# An antibody Fv against a CopG family regulator

The target is a CopG family transcriptional regulator from Chloroflexota, possibly a single domain of it.

Target sequence: MAHETLDLSSLTEQDRFLTEEEDRAIMENIAQTNFGMSLAEFTKAWMAGEFDDDHERHGDVISLAMMLPEYWTK

The site combines a loop, T12 to T19, with helical surface around D23, H58 to M67, and Y71 and W72.

Starting Fv: VH: EVQLVESGGGLVQPGRSLKLSCLASGSISLIRAMKWIRQAPGKGLEWVASIFIKTGEIYYADTVKGRFTISRDNARNTLYLQMTSLRSEDTALYYCAAISILPDGSFAEFWGPGTVVTVSS VL: EIVLTQSPTTMAASPGEKVTLNCLASSSGFDMTWYQQKSGASPKLWIYGTSNLASGVPNRFSGSGSGTSYSLAISSMEAEDVATYYCLHGPLQPPGTFGAGTKLELK

Backbone model:
């Protein structure tokens, strides 16, 4: 919780493209907030088909998954 | 919000080149991918090219591969489409679109008004 | 490459009528995105992930489908719904292209 925590609200207001690290931090936060997982855990679960029958979260699943390179190759 | 404005369209002869620009403003930090889509007069939408901002991966439609090159200038928040060896079938309104994920994890997409390219002798 | 076939090519509906627009994909396993384009305007994202309405889309619209067969439905047609609707396999390329569109007109 210290000053080392990335301020994600500041990043979403920038009028520039984010660095890869900044972008990953936003996606990690979305994975944690919406799924209670790290981005890596989400990606692994999604690739394994663990969300295929999750109709209630389908919109959130697809929104995050479509931003992953793995989506393009799946 | 993201705003996109395309420019650089015009009337050119077959075989010539043209470079389109797409200037992005607003919450550019939310953009994850950008793409070019074209629409010939009275016709449907046709995907042209995409770039995934995070990885730099670029994809082209088969109809333009080898002739069109997508590039970007992040300092100017501008996406480019360099078009060479233009043909009459490249005549279209060219749109720039941006794909974003919002802070709450929801998906959003923004489109510019397009720039007209006419390839005619 | 995924081929999307939209039907009908053109449809007319009276105010209040239920409308169903179809999109058939050449292969399965993918979600469908829908765009609305009014005459003289840029396309707008309308439905993503097969059934999720984009921000600002009226609740009379719905999306459904699985496998290769997908649809966009309007429970009660309104004059402002006059547009061409395009389906697309996912918002990011590749491999999909747009369907040819269904033009929805007021009867």
């Amino acid at each position: 919780m210290a000053h080392e925590t990335l301020d994600l609200s500041s990043l979403t207001e920038q009028d520039r493209f984010l660095t890869e690290e900044e972008d990953r931090a936003i996606m990690e936060n979305i994975a944690q907030t919406n799924f209670g997982m790290s981005l890596a855990e989400f990606t692994k679960a999604w690739m394994a088909g663990e969300f295929d029958d999750d109709h209630e979260r389908h919109g959130d699943v697809i929104s995050l998954a479509m931003m992953l390179p793995e989506y393009w190759t799946k | 919000e993201v705003q996109l404005v395309e420019s650089g369209g015009g009337l050119v002869q077959p075989g010539r080149s043209l470079k389109l620009s797409c200037l992005a403003s607003g919450s550019i930090s939310l953009i994850r991918a950008m793409k070019w889509i074209r629409q010939a007069p009275g016709k449907g939408l046709e995907w042209v090219a995409s770039i995934f901002i995070k990885t730099g991966e670029i994809y082209y439609a088969d109809t333009v591969k080898g002739r069109f090159t997508i590039s970007r200038d992040n300092a100017r928040n501008t996406l480019y489409l360099q078009m060479t060896s233009l043909r009459s079938e490249d005549t279209a309104l060219y749109y720039c679109a941006a794909i974003s994920i919002l802070p709450d994890g929801s998906f959003a997409e923004f489109w510019g008004p397009g720039t007209v390219v006419t390839v005619s002798s | 490459e995924i081929v999307l076939t939209q039907s009908p090519t053109t449809m007319a509906a009276s105010p209040g009528e239920k409308v169903t627009l179809n999109c058939l994909a050449s292969s399965s396993g993918f979600d469908m995105t829908w765009y609305q384009q009014k005459s003289g305007a840029s396309p707008k994202l309308w439905i993503y992930g097969t059934s999720n309405l984009a921000s600002g889309v009226p609740n009379r619209f719905s999306g459904s489908g699985s496998g290769t067969s997908y649809s966009l439905a309007i429970s009660s047609m309104e004059a402002e719904d006059v547009a061409t609707y395009y389906c697309l396999h996912g918002p990011l390329q590749p491999p999909g292209t747009f369907g040819a569109g269904t033009k929805l007109e007021l009867k």

Binder residues carry H: or L: for the heavy or light chain, and target residues have no prefix. Numbering is sequential along each chain. All structures and binding outcomes here are computed, not measured.

## 1. H:S27->D, L:D31->G and L:Y48->G

H:S27 grazes T12 and Q14, L:D31 hydrogen-bonds to H58 and rests against I62, and framework L:Y48 brushes G59 and S63. The variant is a poorer predicted binder than the start. It has no reliable pose, so contacts cannot explain the result.

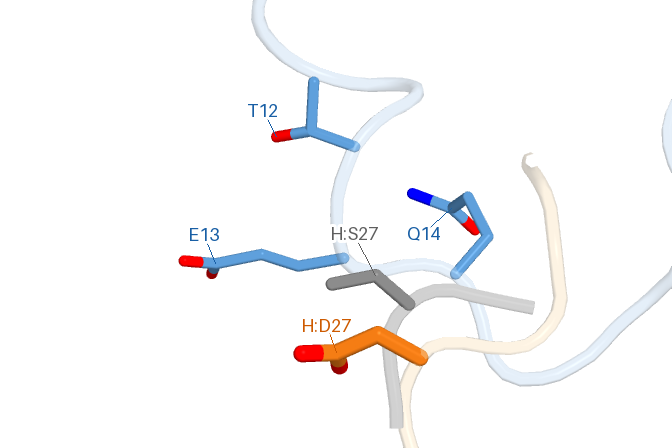
H:S27->D beside T12, E13 and Q14, with the old side chain gray, the new one orange and the target blue. Dashes in these pictures mark polar contacts in a single prediction; the text counts only contacts that most of the models share.

## 2. H:K54->I, H:P103->L and L:P91->A

H:K54 lies against E20 and M27, H:P103 against T12, and L:P91 against M66. Together the mutations give a better predicted binder, and all are carried forward. H:I54 meets E20 and D23, H:L103 adds S9, and L:A91 only skims M66 and W72. The branched side chains may fit more snugly, but none is tested alone.

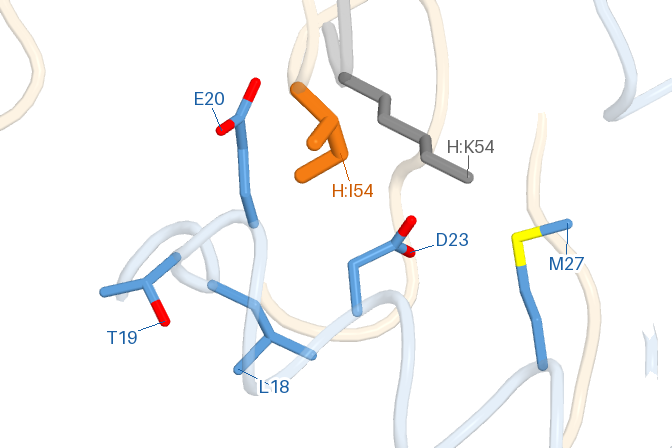
H:K54->I near E20, D23 and M27.

## 3. L:N52->V

In CDR-L2, L:N52 contacts H58 and G59 and hydrogen-bonds to the G59 backbone. Valine makes a better predicted binder and is kept. It retains the packing without the bond, while L:Y48 gains contact with I62 and a hydrogen bond to S63. A compact nonpolar residue may let this helix settle more favorably.

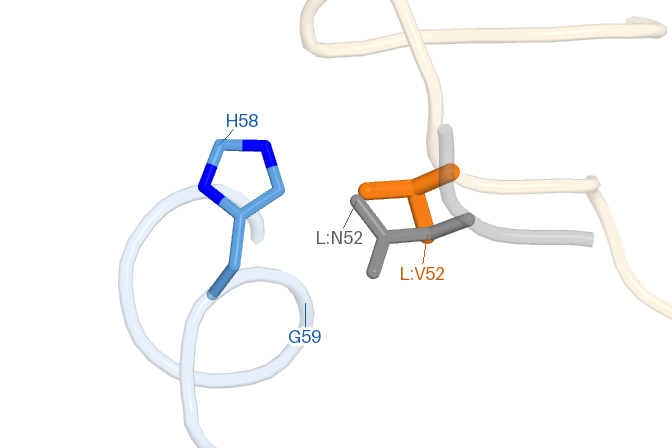
L:N52->V beside H58 and G59.

## 4. L:S51->T

Neighboring L:S51 lightly touches H58. Predicted binding is essentially unchanged, and serine stays. Threonine makes the same glancing contact, so its methyl group apparently adds little.

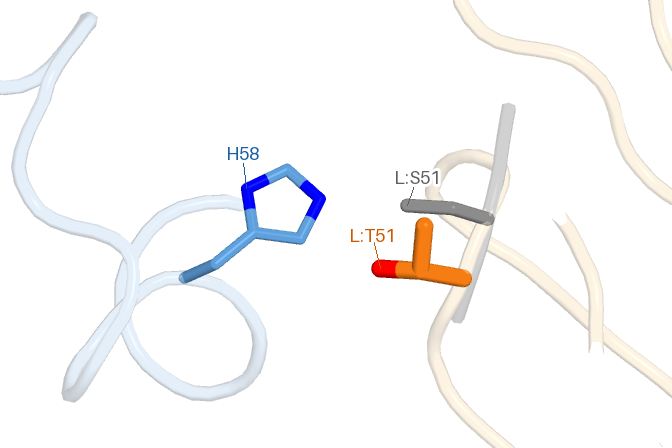
L:S51->T next to H58.

## 5. L:D31->F

In the best design so far, L:D31 of CDR-L1 touches and hydrogen-bonds to Y71. Phenylalanine yields a poorer predicted binder and is dropped. The ring spreads over H58, I62 and Y71, but the extra packing may not repay the lost hydrogen bond.

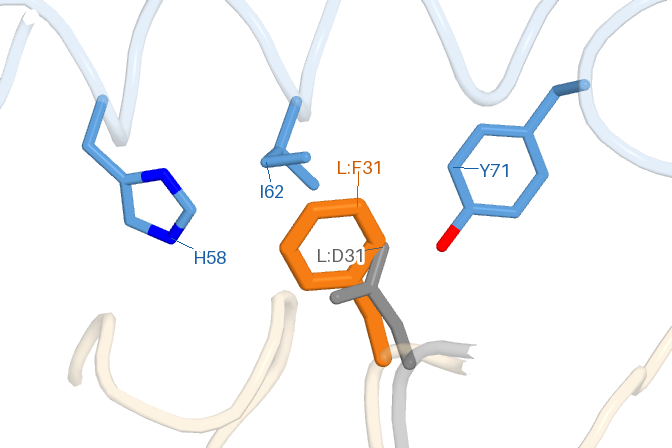
L:D31->F among H58, I62 and Y71.

## 6. H:S27->D and H:S29->N

H:S27 skims T12 to Q14. H:S29, also in CDR-H1, hydrogen-bonds to the backbone of L11, T12 and Q14, and pairs its main chain with Q14 and R16. This is a poorer predicted binder, so both serines remain. H:N29 keeps most bonds but loses the main-chain pairing with Q14, and H:D27 grazes only T12. Asparagine may crowd the loop, or aspartate may be unwelcome near acidic E13.

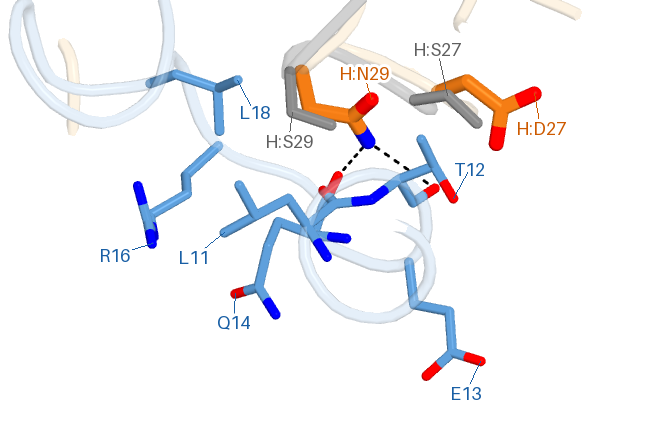
H:S29->N and H:S27->D along L11 to Q14, R16 and L18.

## 7. H:S29->D, H:Y59->L and H:L103->I

H:S29 anchors the target loop, H:Y59 brushes P69, and H:L103 covers L8, S9 and T12. The result is a far poorer predicted binder, and is discarded. H:D29 loses the side-chain hydrogen bonds, H:L59 has no stable contact, and H:I103 just reaches L8. Aspartate cannot donate to backbone carbonyls, a plausible cause, though the lost packing may also count.

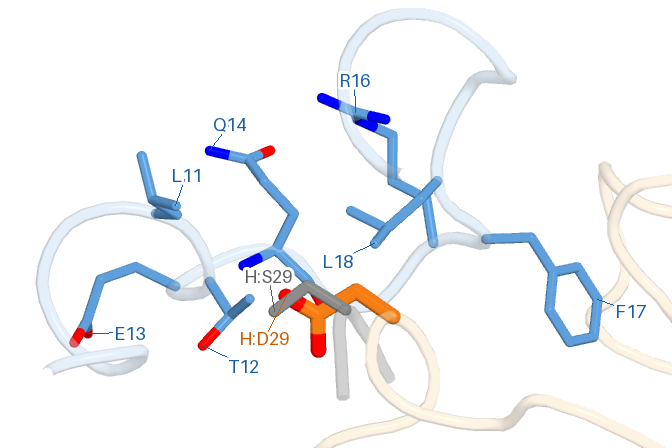
H:S29->D against the stretch from L11 to L18.

## 8. H:L30->Y, H:R32->W and H:I101->S

H:L30 touches T12, H:R32 forms a salt bridge with D23 and contacts M27 and M67, and H:I101 nestles among I30, S63, L64 and M67. A far poorer predicted binder results, and nothing is kept. H:Y30 adds I26 and H:W32 meets M66 and M67, but the salt bridge is gone and H:S101 hardly reaches M67. Losing both charge pairing and nonpolar burial probably outweighs the aromatic contacts.

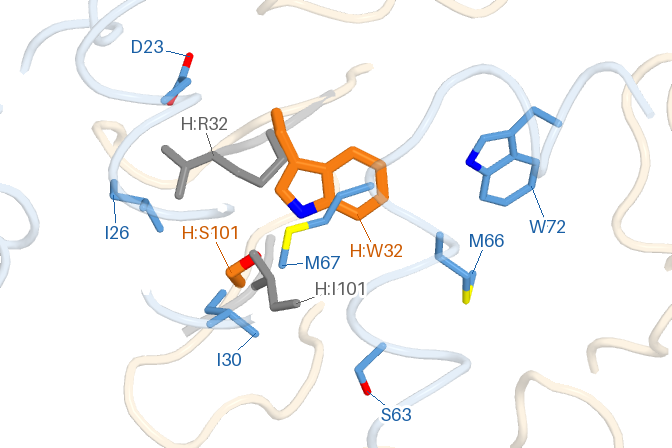
H:R32->W and H:I101->S near D23, I30, M66 and M67.

## 9. H:F107->W and L:D31->Y

H:F107 of CDR-H3 lies on S63, M66 and M67, and L:D31 bonds to Y71. The pair produces a better predicted binder and becomes the best design so far. H:W107 preserves the packing and hydrogen-bonds to the S63 backbone. L:Y31 hydrogen-bonds to W46 and contacts W46, I62, Y71 and K74. Each offers a ring with a polar group, which phenylalanine lacks, though their contributions cannot be separated.

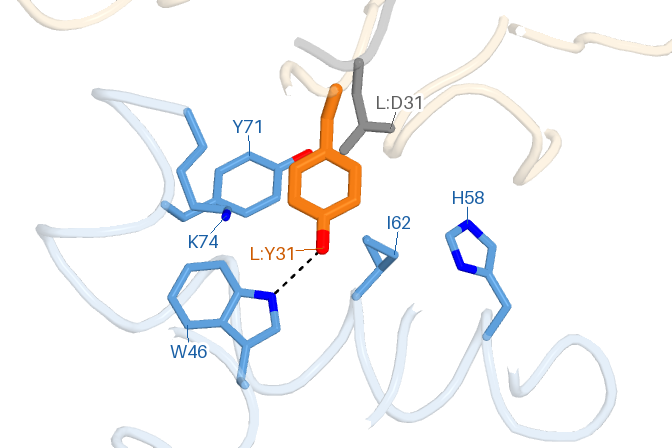
L:D31->Y among W46, H58, I62, Y71 and K74.

## 10. H:F52->N, L:F30->Y and L:Q93->W

H:F52 and L:Q93 both contact W72, and L:F30 leans on K74. This combination is a far poorer predicted binder and is set aside. The light-chain replacements keep their partners, but H:N52 lets go of W72, and H:W107 loses S63 and M67. Removing the CDR-H2 ring may unsettle the wider interface.

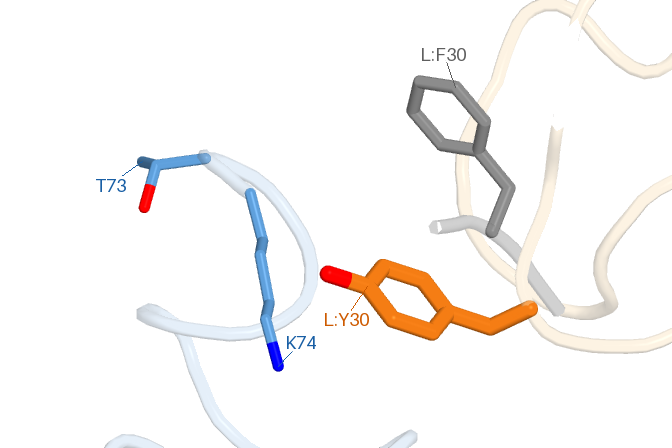
L:F30->Y beside T73 and K74.

## 11. H:A33->I

H:A33 in CDR-H1 has no consistent target contact. With isoleucine the Fv is a poorer predicted binder, so alanine stays. H:I33 reaches W72, while L:Y31 loses packing on W46 and K74. The added bulk may nudge the target's C-terminal end out of position.

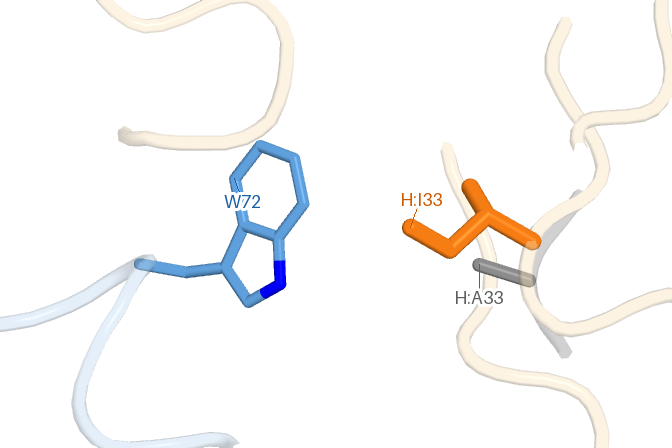
H:A33->I next to W72.

## 12. H:I99->L

H:I99 in CDR-H3 rests on W72. Leucine gives neither a better nor a poorer predicted binder and is not adopted. It keeps W72 and adds M66, suggesting that either aliphatic shape fits.

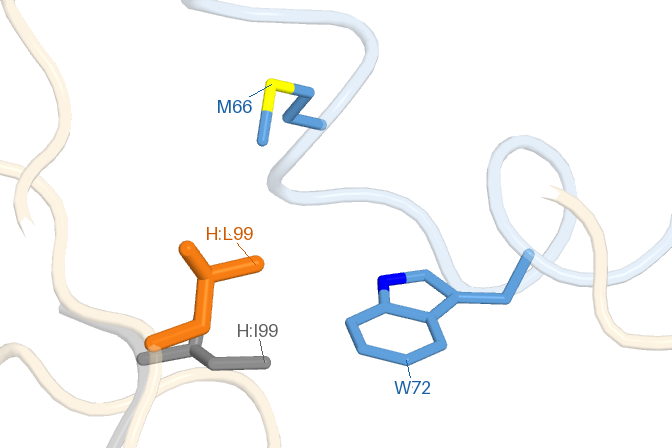
H:I99->L with M66 and W72.

## 13. H:I53->V and L:P95->K

H:I53 contacts F17, while L:P95 makes no lasting target contact. The variant comes out a poorer predicted binder and is not kept. H:V53 still meets F17, L:K95 grazes T73, and L:Y31 loses K74. Contacts explain little here, though proline may help shape CDR-L3.

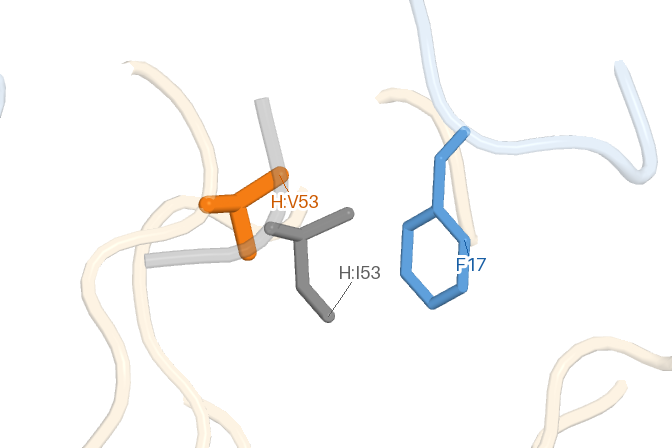
H:I53->V against F17.

## 14. L:G49->P and L:G90->M

The L:G49 backbone hydrogen-bonds to H58 and Y71, and L:G90 brushes W72. Replacing both makes a far poorer predicted binder, so the glycines stay. L:P49 trades its bonds for packing on H58, G59 and I62, L:M90 skims Y71, and L:Y31 loses W46. Proline's missing amide hydrogen and restricted backbone may be responsible, as may methionine's bulk.

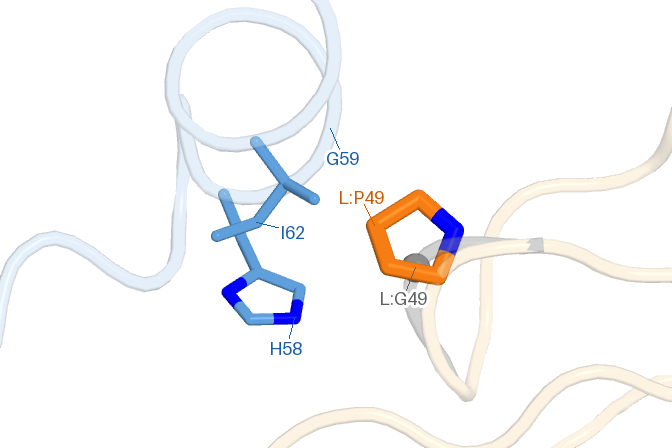
L:G49->P near H58, G59 and I62, with the old binder laid onto the new pose.

## 15. H:F52->N, L:Y31->F and L:A91->L

H:F52 contacts W72, L:Y31 bonds to W46 amid I62, Y71 and K74, and L:A91 grazes W72. These mutations make a far poorer predicted binder and are dropped. H:N52 again disengages, L:F31 retains only I62 and Y71, and L:L91 meets M66 as L:Y48 loses I62 and M66. The result fits a role for the tyrosine hydroxyl without isolating it.

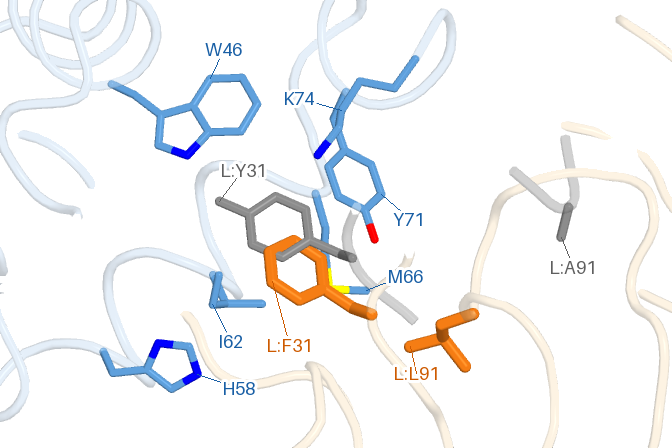
L:Y31->F and L:A91->L near W46, I62, M66, Y71 and K74.

## 16. L:F30->D and L:A91->L

L:F30 lies against K74, and L:A91 lightly touches W72. The outcome is a far poorer predicted binder, and neither mutation is kept. L:D30 forms no stable contact despite the lysine's opposite charge, L:L91 meets M66, and L:Y31 loses W46 and K74. Either the missing ring or leucine's bulk could disturb this corner.

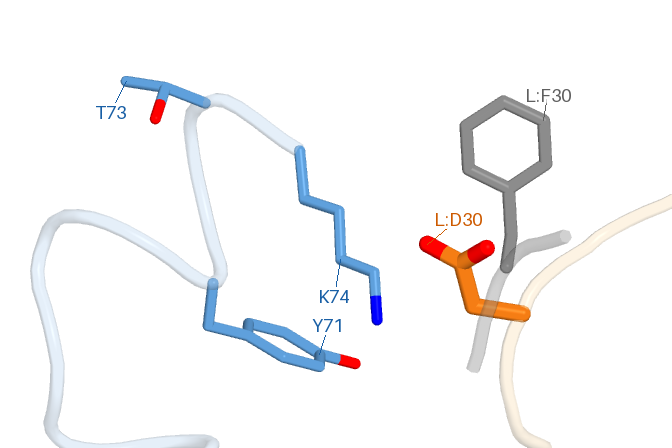
L:F30->D near Y71, T73 and K74.

## What the predictions favor

The best design overall is variant 9, carrying H:K54->I, H:P103->L, H:F107->W, L:D31->Y, L:N52->V and L:P91->A. It is a far better predicted binder than the start, with a moderately confident modelled interface.

Final Fv: VH: EVQLVESGGGLVQPGRSLKLSCLASGSISLIRAMKWIRQAPGKGLEWVASIFIITGEIYYADTVKGRFTISRDNARNTLYLQMTSLRSEDTALYYCAAISILLDGSWAEFWGPGTVVTVSS VL: EIVLTQSPTTMAASPGEKVTLNCLASSSGFYMTWYQQKSGASPKLWIYGTSVLASGVPNRFSGSGSGTSYSLAISSMEAEDVATYYCLHGALQPPGTFGAGTKLELK

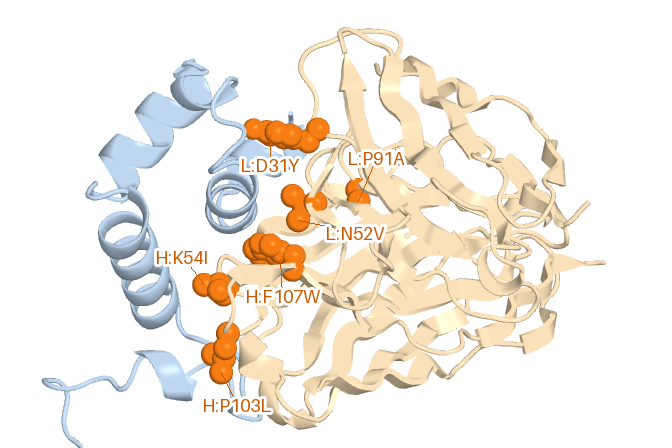
The final complex, with the target pale blue, the binder pale orange and side chains that differ from the start as orange spheres.

At the target loop, the predictions favor a small hydrogen-bond donor at H:29, nonpolar cover for F17 from H:I28, H:I31 and H:I53, and H:R32 paired with D23. Along the helices they favor aliphatic residues at H:101 and L:52, and rings that also hydrogen-bond at H:107 and L:31. Near the C terminus, the favored design has H:F52 and an aliphatic H:99 on W72, with L:F30 on K74.

They disfavor bulk at H:33 and plain phenylalanine at L:31. With less certainty, since these mutations came in groups, they also disfavor aspartate at H:27, H:29 or L:30, asparagine at H:52, proline in place of L:G49, and leucine at L:91. Extra packing tends not to pay when it displaces existing hydrogen bonds or the salt bridge, valine at L:52 being an exception.